Biochemist: The target is LYR motif-containing protein 9 from Danio rerio: MSPVAGAKFVRTPLQLYRYLLRCCRLLPSEAMQKHYQHAIRQSYNSHVDEDDPQRIQMIIQRAISDADWILNKYTKKK

The starting binder is a nanobody, numbered sequentially along its chain: QLQLVESGGGLVQAGGSMRLSCAASGFSDDDPMGWHRQAPGKQRELVAKILEDVTLYDDSVKGRFTISRDNTKNTVYLQMNSLKVEDTAVYYCAALVVRGLDEYDYWGQGTQVTVSS

Modelled complex:
Amino acid sequence: MSPVAGAKFVRTPLQLYRYLLRCCRLLPSEAMQKHYQHAIRQSYNSHVDEDDPQRIQMIIQRAISDADWILNKYTKKK
Amino acid sequence: QLQLVESGGGLVQAGGSMRLSCAASGFSDDDPMGWHRQAPGKQRELVAKILEDVTLYDDSVKGRFTISRDNTKNTVYLQMNSLKVEDTAVYYCAALVVRGLDEYDYWGQGTQVTVSS
């Protein structure tokens, strides 16, 4: 389960990368935030033309899972 | 119009408690919010962050301060317990708005917290 409930509403690549950028703000240092912001934007650009619905959903699920792991390492959740 | 307005600051004795409020007019429930503080002659520093139910605290305030959010009132709170003289600072509410891939930071004007010994 994602520590951020908004993950359930992510259905498109743009919604995914907006969600990831918001999650990135919770990281503890500015250097870490900038590192992941860069990676998120590069990932968005490499996938922006994907139009296969099944592959889009796999990309989304993988990214949310990775974000959950990072957030659980550095933040508290209810 | 997006606006952050802090309130609840003032003078308090060491060991006391205080709750700050941030009225977050126009912000969405999924906009990350936080509190920062700036003591005289020092850089502004993080106090706490919140996105939905996920929180992060600076080590200097863990166990003493609690950030929370009431979406029905569009308000973010900072409950400060066991206050110390070193907590004296101007406290600022902050928010992030993400539009597309662009990030926009918003800051309130600040509320003074003075902890006397």

Structural biologist: The structures and outcomes we discuss are computed predictions, plausible but untested by experiment.

Biochemist: What does D53E/L101E do to the nanobody?

Structural biologist: Asp53 is in the CDR2 loop and Leu101 in CDR3, but the starting design has no reliable placement on the target, so neither has assignable contacts. The mutant gives a predicted loss. It cannot be placed either, which leaves the cause open.

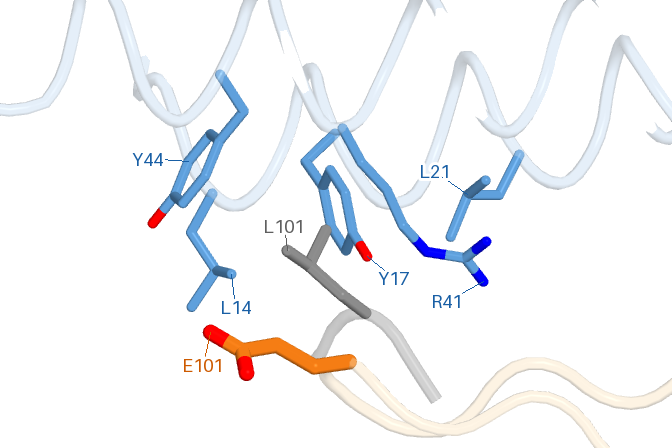
L101E is shown with the old side chain in gray, the new one in orange, and target residues including Leu21, Arg41 and Tyr44 in blue. The close-ups each come from a single predicted structure, whose polar contacts are dashed; a bond that most other predictions lack is treated as absent in the text.

Biochemist: What about D53E/V54F/L56I, all in CDR2?

Structural biologist: These replacements lengthen an acid, add an aromatic ring and shift a side-chain branch. The result is a predicted loss against the start, with no trustworthy contacts to explain it.

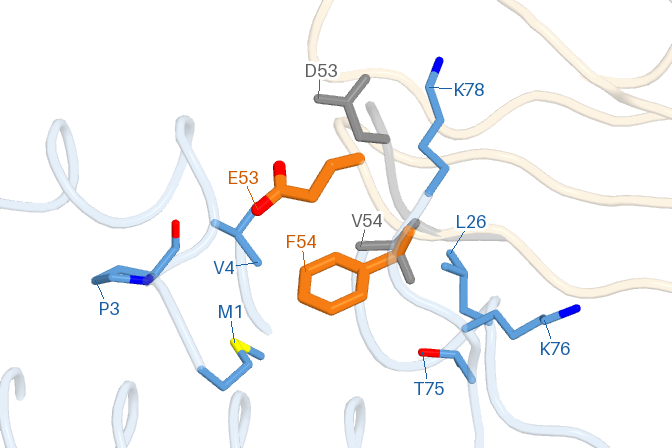
V54F and D53E appear with target residues including Val4, Leu26, Thr75 and Lys78.

Biochemist: And D30W/P32Y/E52F?

Structural biologist: Aromatic rings replace Asp30 and Pro32 in CDR1 and Glu52 in CDR2. This is also a predicted loss, and the nanobody's position remains uncertain.

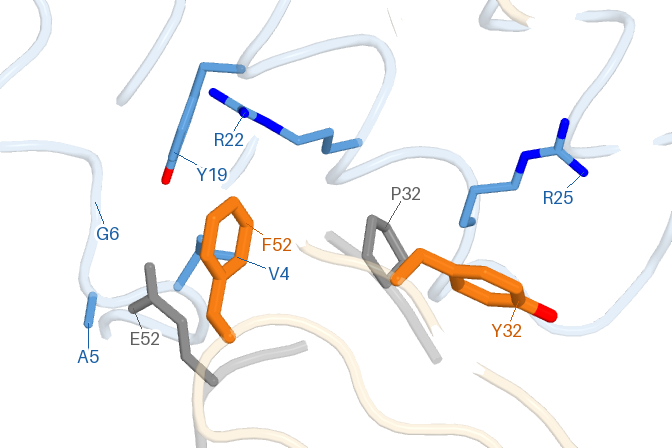
E52F and P32Y are drawn with target residues including Val4, Ala5, Arg22 and Arg25.

Biochemist: How does D53E fare alone?

Structural biologist: It keeps the CDR2 charge and adds one methylene group. Even that brings a predicted loss, though there is no dependable structure to say why.

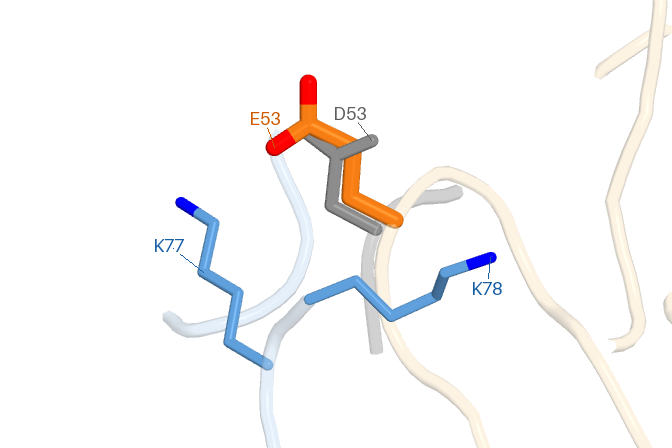
D53E is shown with target Lys77 and Lys78.

Biochemist: What happens with P32E?

Structural biologist: A flexible acid replaces the rigid CDR1 proline. A loss is predicted, again without an interface I can interpret.

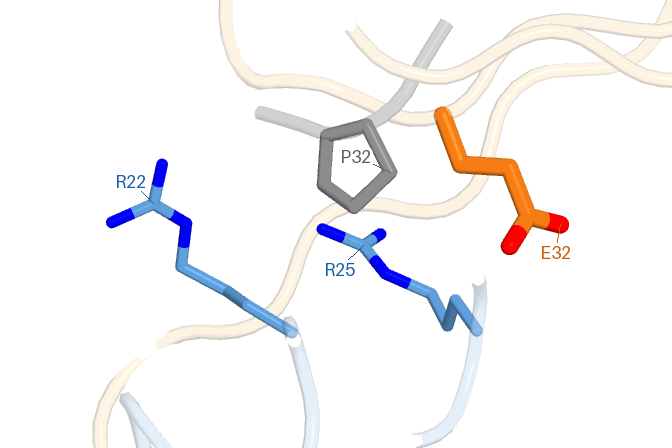
P32E appears with target Arg22 and Arg25.

Biochemist: And S28A/D53E?

Structural biologist: This removes a CDR1 hydroxyl and lengthens the CDR2 acid. It is probably a predicted loss, with no settled pose to offer a reason. The start remains the best design so far.

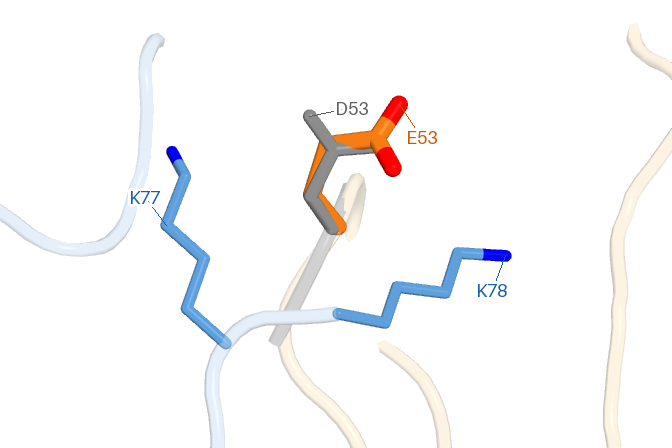
The D53E replacement is drawn with the target's Lys77 and Lys78.

Biochemist: What does V54F/T55E/E103L do?

Structural biologist: It changes Val54 and Thr55 in CDR2 and Glu103 in CDR3, whose contacts are unknown. The mutant brings a predicted gain and becomes the best design so far, now with a credible pose. Phe54 rests against target Leu71 and Thr75. Glu55 lies along target Lys78 and makes a backbone-to-backbone hydrogen bond with Lys76, while Leu103 meets target Leu21 and Gln37. The two hydrophobic side chains plausibly anchor separate loops, and an acid suits the target's lysine-rich tail, but no single replacement can take the credit.

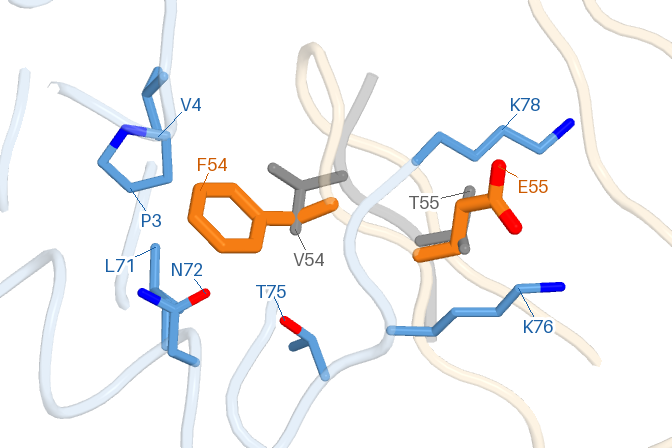
V54F and T55E are shown with target residues including Leu71, Thr75, Lys76 and Lys78.

Biochemist: From that design, what about F54M/E55W/V98L?

Structural biologist: Phe54 and Glu55 make the contacts just described, and Val98 in CDR3 touches target Arg18, Leu21 and Arg22. The predicted loss is large, and the pose becomes unreliable. Reshaping contacts in both loops at once may spoil the fit.

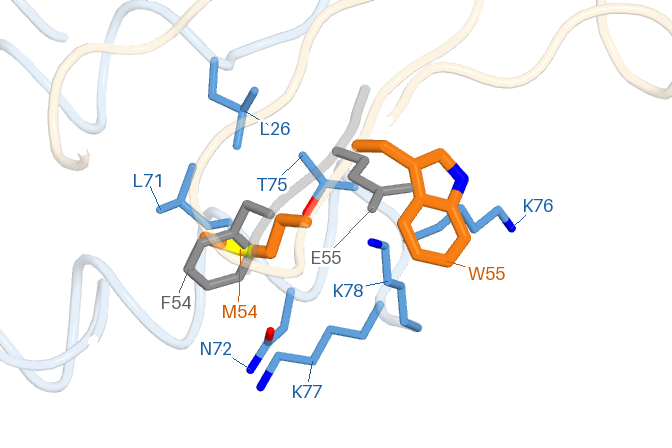
F54M and E55W appear with target residues including Leu71, Thr75 and Lys78.

Biochemist: And F54Y/L101V/D105E?

Structural biologist: Phe54 touches target Leu71 and Thr75. In CDR3, Leu101 sits against target Leu21 and Tyr44, with its backbone hydrogen-bonded to Arg41, and Asp105 forms a salt bridge with target Arg25. Conservative as they look, these replacements produce a large predicted loss and no clear placement. Perhaps some of these contacts need an exact side-chain length or polarity.

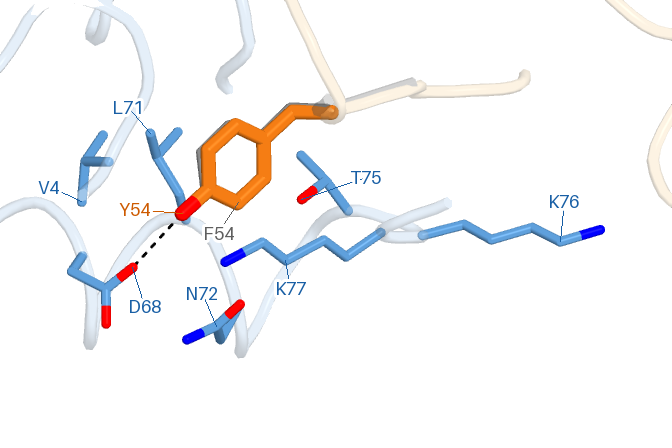
F54Y is drawn with target residues including Val4, Leu71 and Thr75.

Biochemist: How does D30Q/K49N compare?

Structural biologist: Asp30 in CDR1 touches target Arg22. Lys49 in CDR2 lies against target Arg25 and hydrogen-bonds to its backbone, putting two positive charges close together. Here the predicted gain is large, and both replacements are carried forward. Asn49 keeps those contacts without the charge, while Gln30 only grazes target Gly6 and Arg22. Elsewhere, Glu52 gains a hydrogen bond to the backbone of target Ala5 and Leu56 reaches target Leu27 and Tyr74, though Phe54 leaves target Leu71. Relief of repulsion is a likely reason, but Gln30 may contribute too.

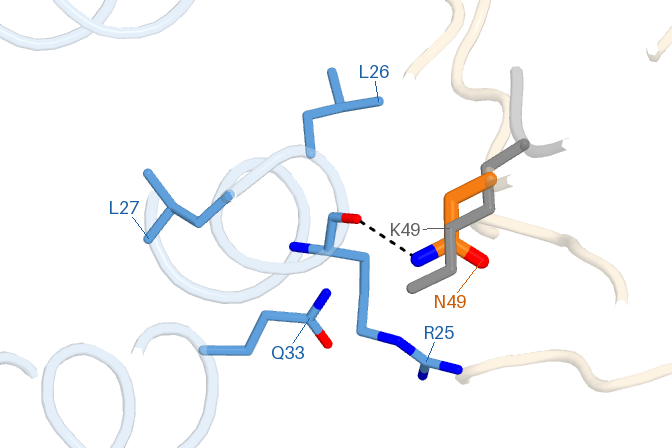
K49N is shown with target Arg25, Leu26, Leu27 and Gln33.

Biochemist: What does E52Q/G100W do on that background?

Structural biologist: Glu52 touches target Val4 and Ala5 and hydrogen-bonds to the backbone of Ala5 and Gly6. The backbone of Gly100, in CDR3, bonds to target Arg18. The mutant shows a predicted loss. Gln52 drops the Gly6 bond, and Trp100 trades the Arg18 bond for contact with target Leu14. New hydrogen bonds form elsewhere, but CDR2 loses packing against target Pro3, Cys23 and Arg25, suggesting a less snug fit.

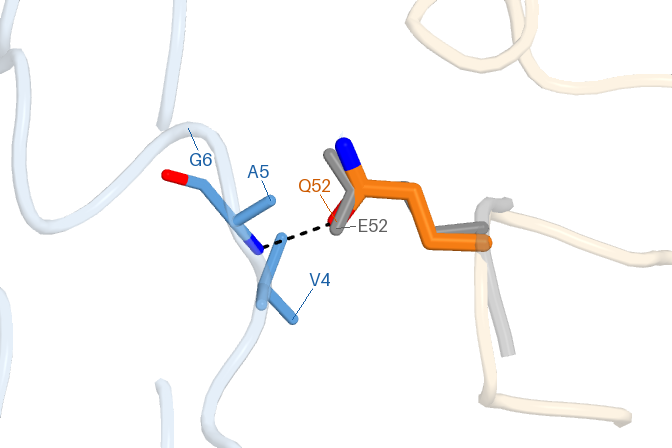
E52Q appears with target Val4, Ala5 and Gly6.

Biochemist: And D53E/E55T?

Structural biologist: Asp53 and Glu55 pair their backbones with those of target Lys78 and Lys76, respectively, and Glu55 also forms a salt bridge with Lys78. The outcome is a predicted loss. Both backbone bonds survive, Glu53 lies against target Lys77 and Lys78, and Thr55 adds a bond to the backbone of target Lys76. The missing salt bridge may outweigh these additions, although D53E is also unfavorable by itself in the starting design.

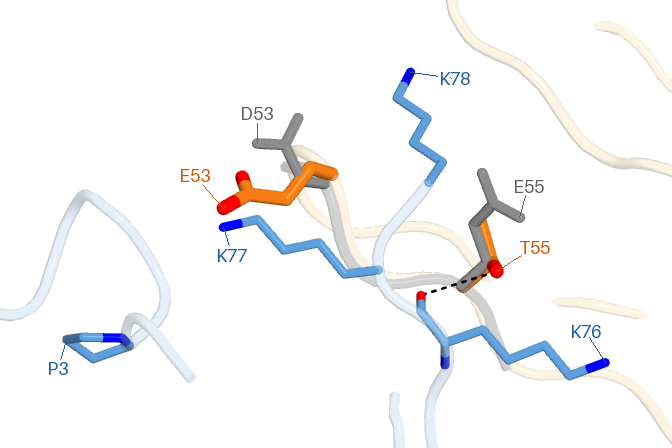
D53E and E55T are drawn with target Pro3, Lys76, Lys77 and Lys78.

Biochemist: What about F54Y/E55W/L103E?

Structural biologist: Phe54 now sits among target Pro3, Val4, Leu26, Thr75 and Lys77. Glu55 has its salt bridge, and Leu103 touches target Leu21 and Gln37. A large loss is predicted. Tyr54 bonds to the backbone of target Ser2 but leaves Pro3 and Thr75, and Trp55 lies along the target's lysines without pairing charges. Glu103 gains a hydrogen bond to target Gln37 and a salt bridge with Arg41, while Leu56 loses target Leu26 and Tyr74. The new polar contacts apparently fail to repay the lost packing and the Lys78 bridge.

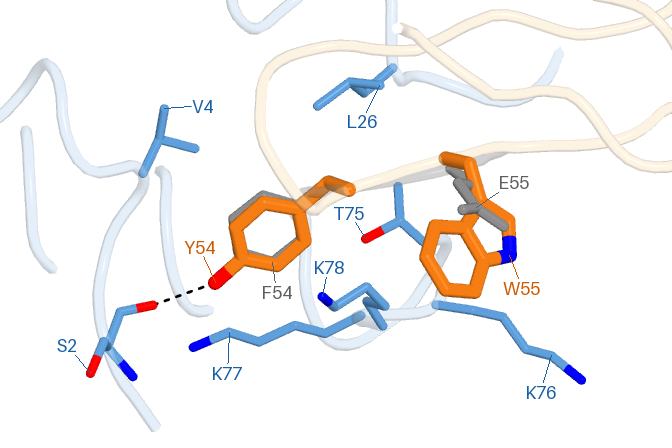
F54Y and E55W are shown with target residues including Ser2, Val4, Leu26 and Lys78.

Biochemist: How does P32D/L96W/D102Q fare?

Structural biologist: Pro32 rests on target Arg22 and Arg25. In CDR3, Leu96 also contacts that Arg25, and Asp102 just brushes target Arg41. The mutant suffers a large predicted loss and cannot be placed reliably. An acid near arginines sounds attractive, but their long side chains also offer packing surface, which proline and leucine may fit better.

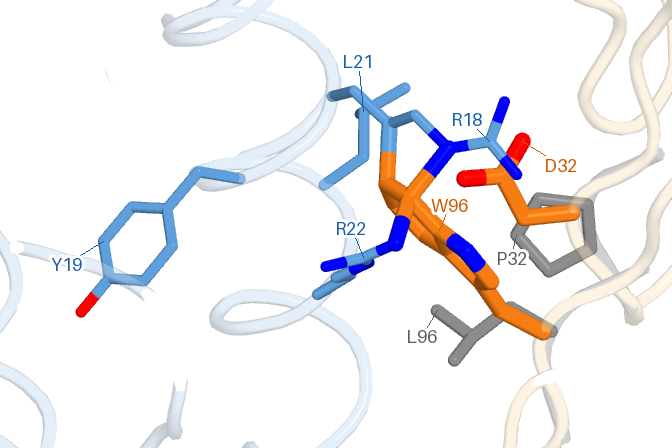
L96W and P32D appear with target Arg18, Tyr19, Leu21 and Arg22, with the old binder laid onto the new pose.

Biochemist: And L96K by itself?

Structural biologist: This replaces the leucine lying against target Arg25. It causes a large predicted loss, and no convincing pose remains. Lysine probably disrupts the nonpolar contact while bringing a positive charge beside the arginine.

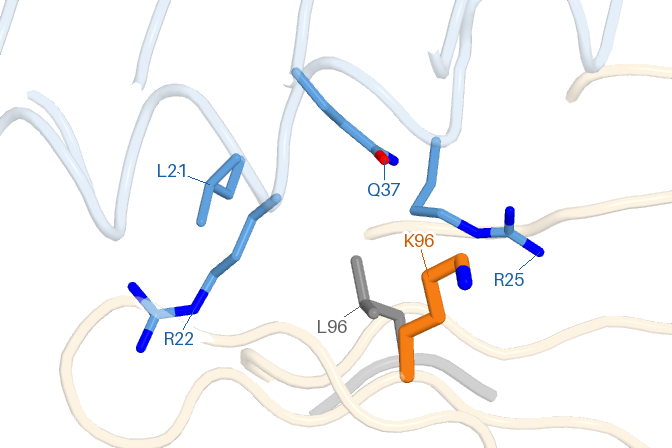
L96K is drawn with target Leu21, Arg22, Arg25 and Gln37.

Biochemist: What does L56F do?

Structural biologist: Leu56 in CDR2 touches target Leu26, Leu27, Pro28 and Tyr74. A slight predicted gain makes this mutant the best design so far. Phe56 keeps only Leu26 and Pro28, while Phe54 regains target Leu71 and Glu52 loses its bond to target Ala5. The ring may suit this hydrophobic patch, but the contacts do not clearly explain the small advantage.

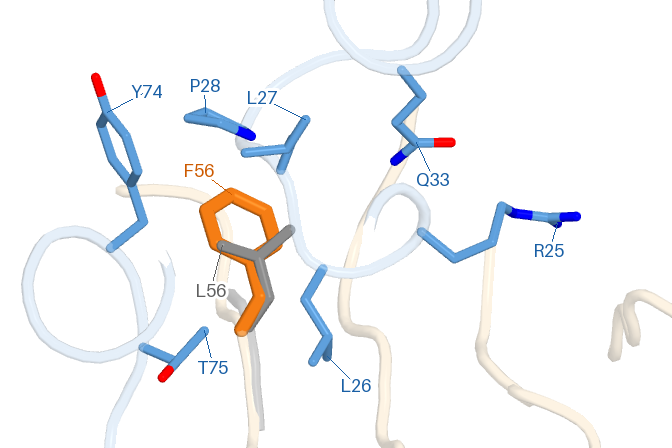
L56F is shown with target residues including Leu26, Leu27, Pro28 and Tyr74.

Biochemist: And L103F?

Structural biologist: Leu103 still contacts target Leu21 and Gln37. Replacing it gives a predicted loss. Phe103 keeps only Gln37, and despite some new contacts elsewhere, CDR2 loses packing against target Arg25, Leu26 and Leu71. The larger ring may shift how the nanobody sits.

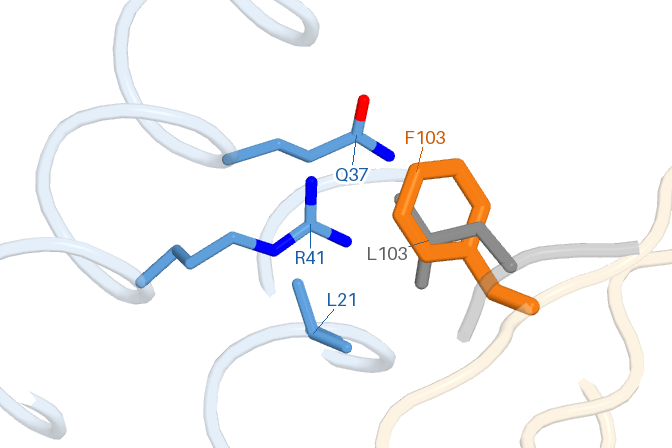
L103F appears with target Leu21, Gln37 and Arg41.

Biochemist: What about V98Q/G100Q?

Structural biologist: Val98 lies against target Arg18 and Leu21, with its backbone bonded to Arg18, while Gly100 only skims target Leu14 and Arg18. The predicted loss is large. Both glutamines hydrogen-bond with Arg18, but Gln98 gives up Leu21, and CDR2's contacts rearrange. Trading hydrophobic packing for polar bonds seems costly here, though the two replacements cannot be separated.

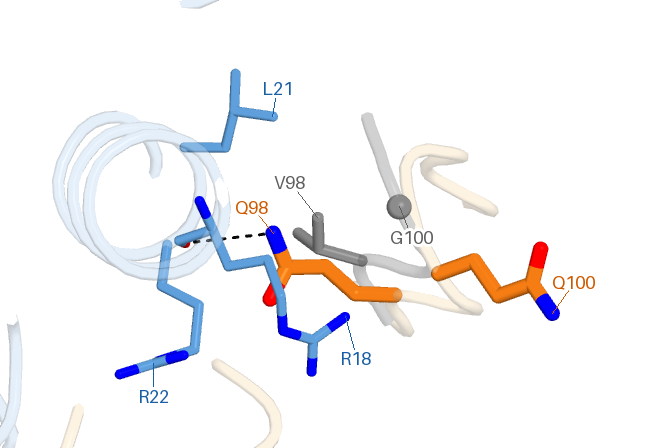
V98Q and G100Q are drawn with target Arg18, Leu21 and Arg22.

Biochemist: Which design is best overall?

Structural biologist: The one carrying D30Q/K49N/V54F/T55E/L56F/E103L, a large predicted gain over the start, with an interface modelled at moderate confidence. Its sequence is: QLQLVESGGGLVQAGGSMRLSCAASGFSDQDPMGWHRQAPGKQRELVANILEDFEFYDDSVKGRFTISRDNTKNTVYLQMNSLKVEDTAVYYCAALVVRGLDLYDYWGQGTQVTVSS

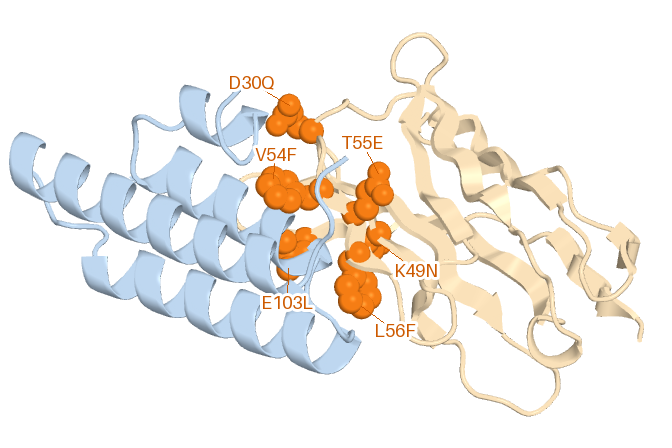
The final complex shows the target in pale blue and the binder in pale orange, with side chains that differ from the start as orange spheres.

Biochemist: So what does this target want from a binder?

Structural biologist: The predictions favor well-fitted hydrophobic side chains, with neutral or acidic partners for the target's positive charges. In CDR2, Leu51, Phe54 and Phe56 gather around target Leu26, while Asp53 and Glu55 pair their backbones with the target's lysine tail and Glu52 meets target Val4 and Ala5. In CDR3, aliphatic Val98 and Leu103 cover target Leu21, and Leu101 reaches target Leu14 and Tyr44. Target Arg25 is surrounded by the binder's nonpolar Pro32 and Leu96, neutral Asn49 and acidic Asp105. Framework His36 adds a hydrogen bond to target Glu30.

The predictions disfavor positive charge beside target Arg25, most clearly at binder position 96, and prefer leucine to phenylalanine at 103. Combined replacements also suggest avoiding tyrosine or methionine at 54, loss of the acid at 55, glutamine at 98 and larger residues at 100. Extra hydrogen bonds or salt bridges are not expected to help if they come at the cost of hydrophobic packing.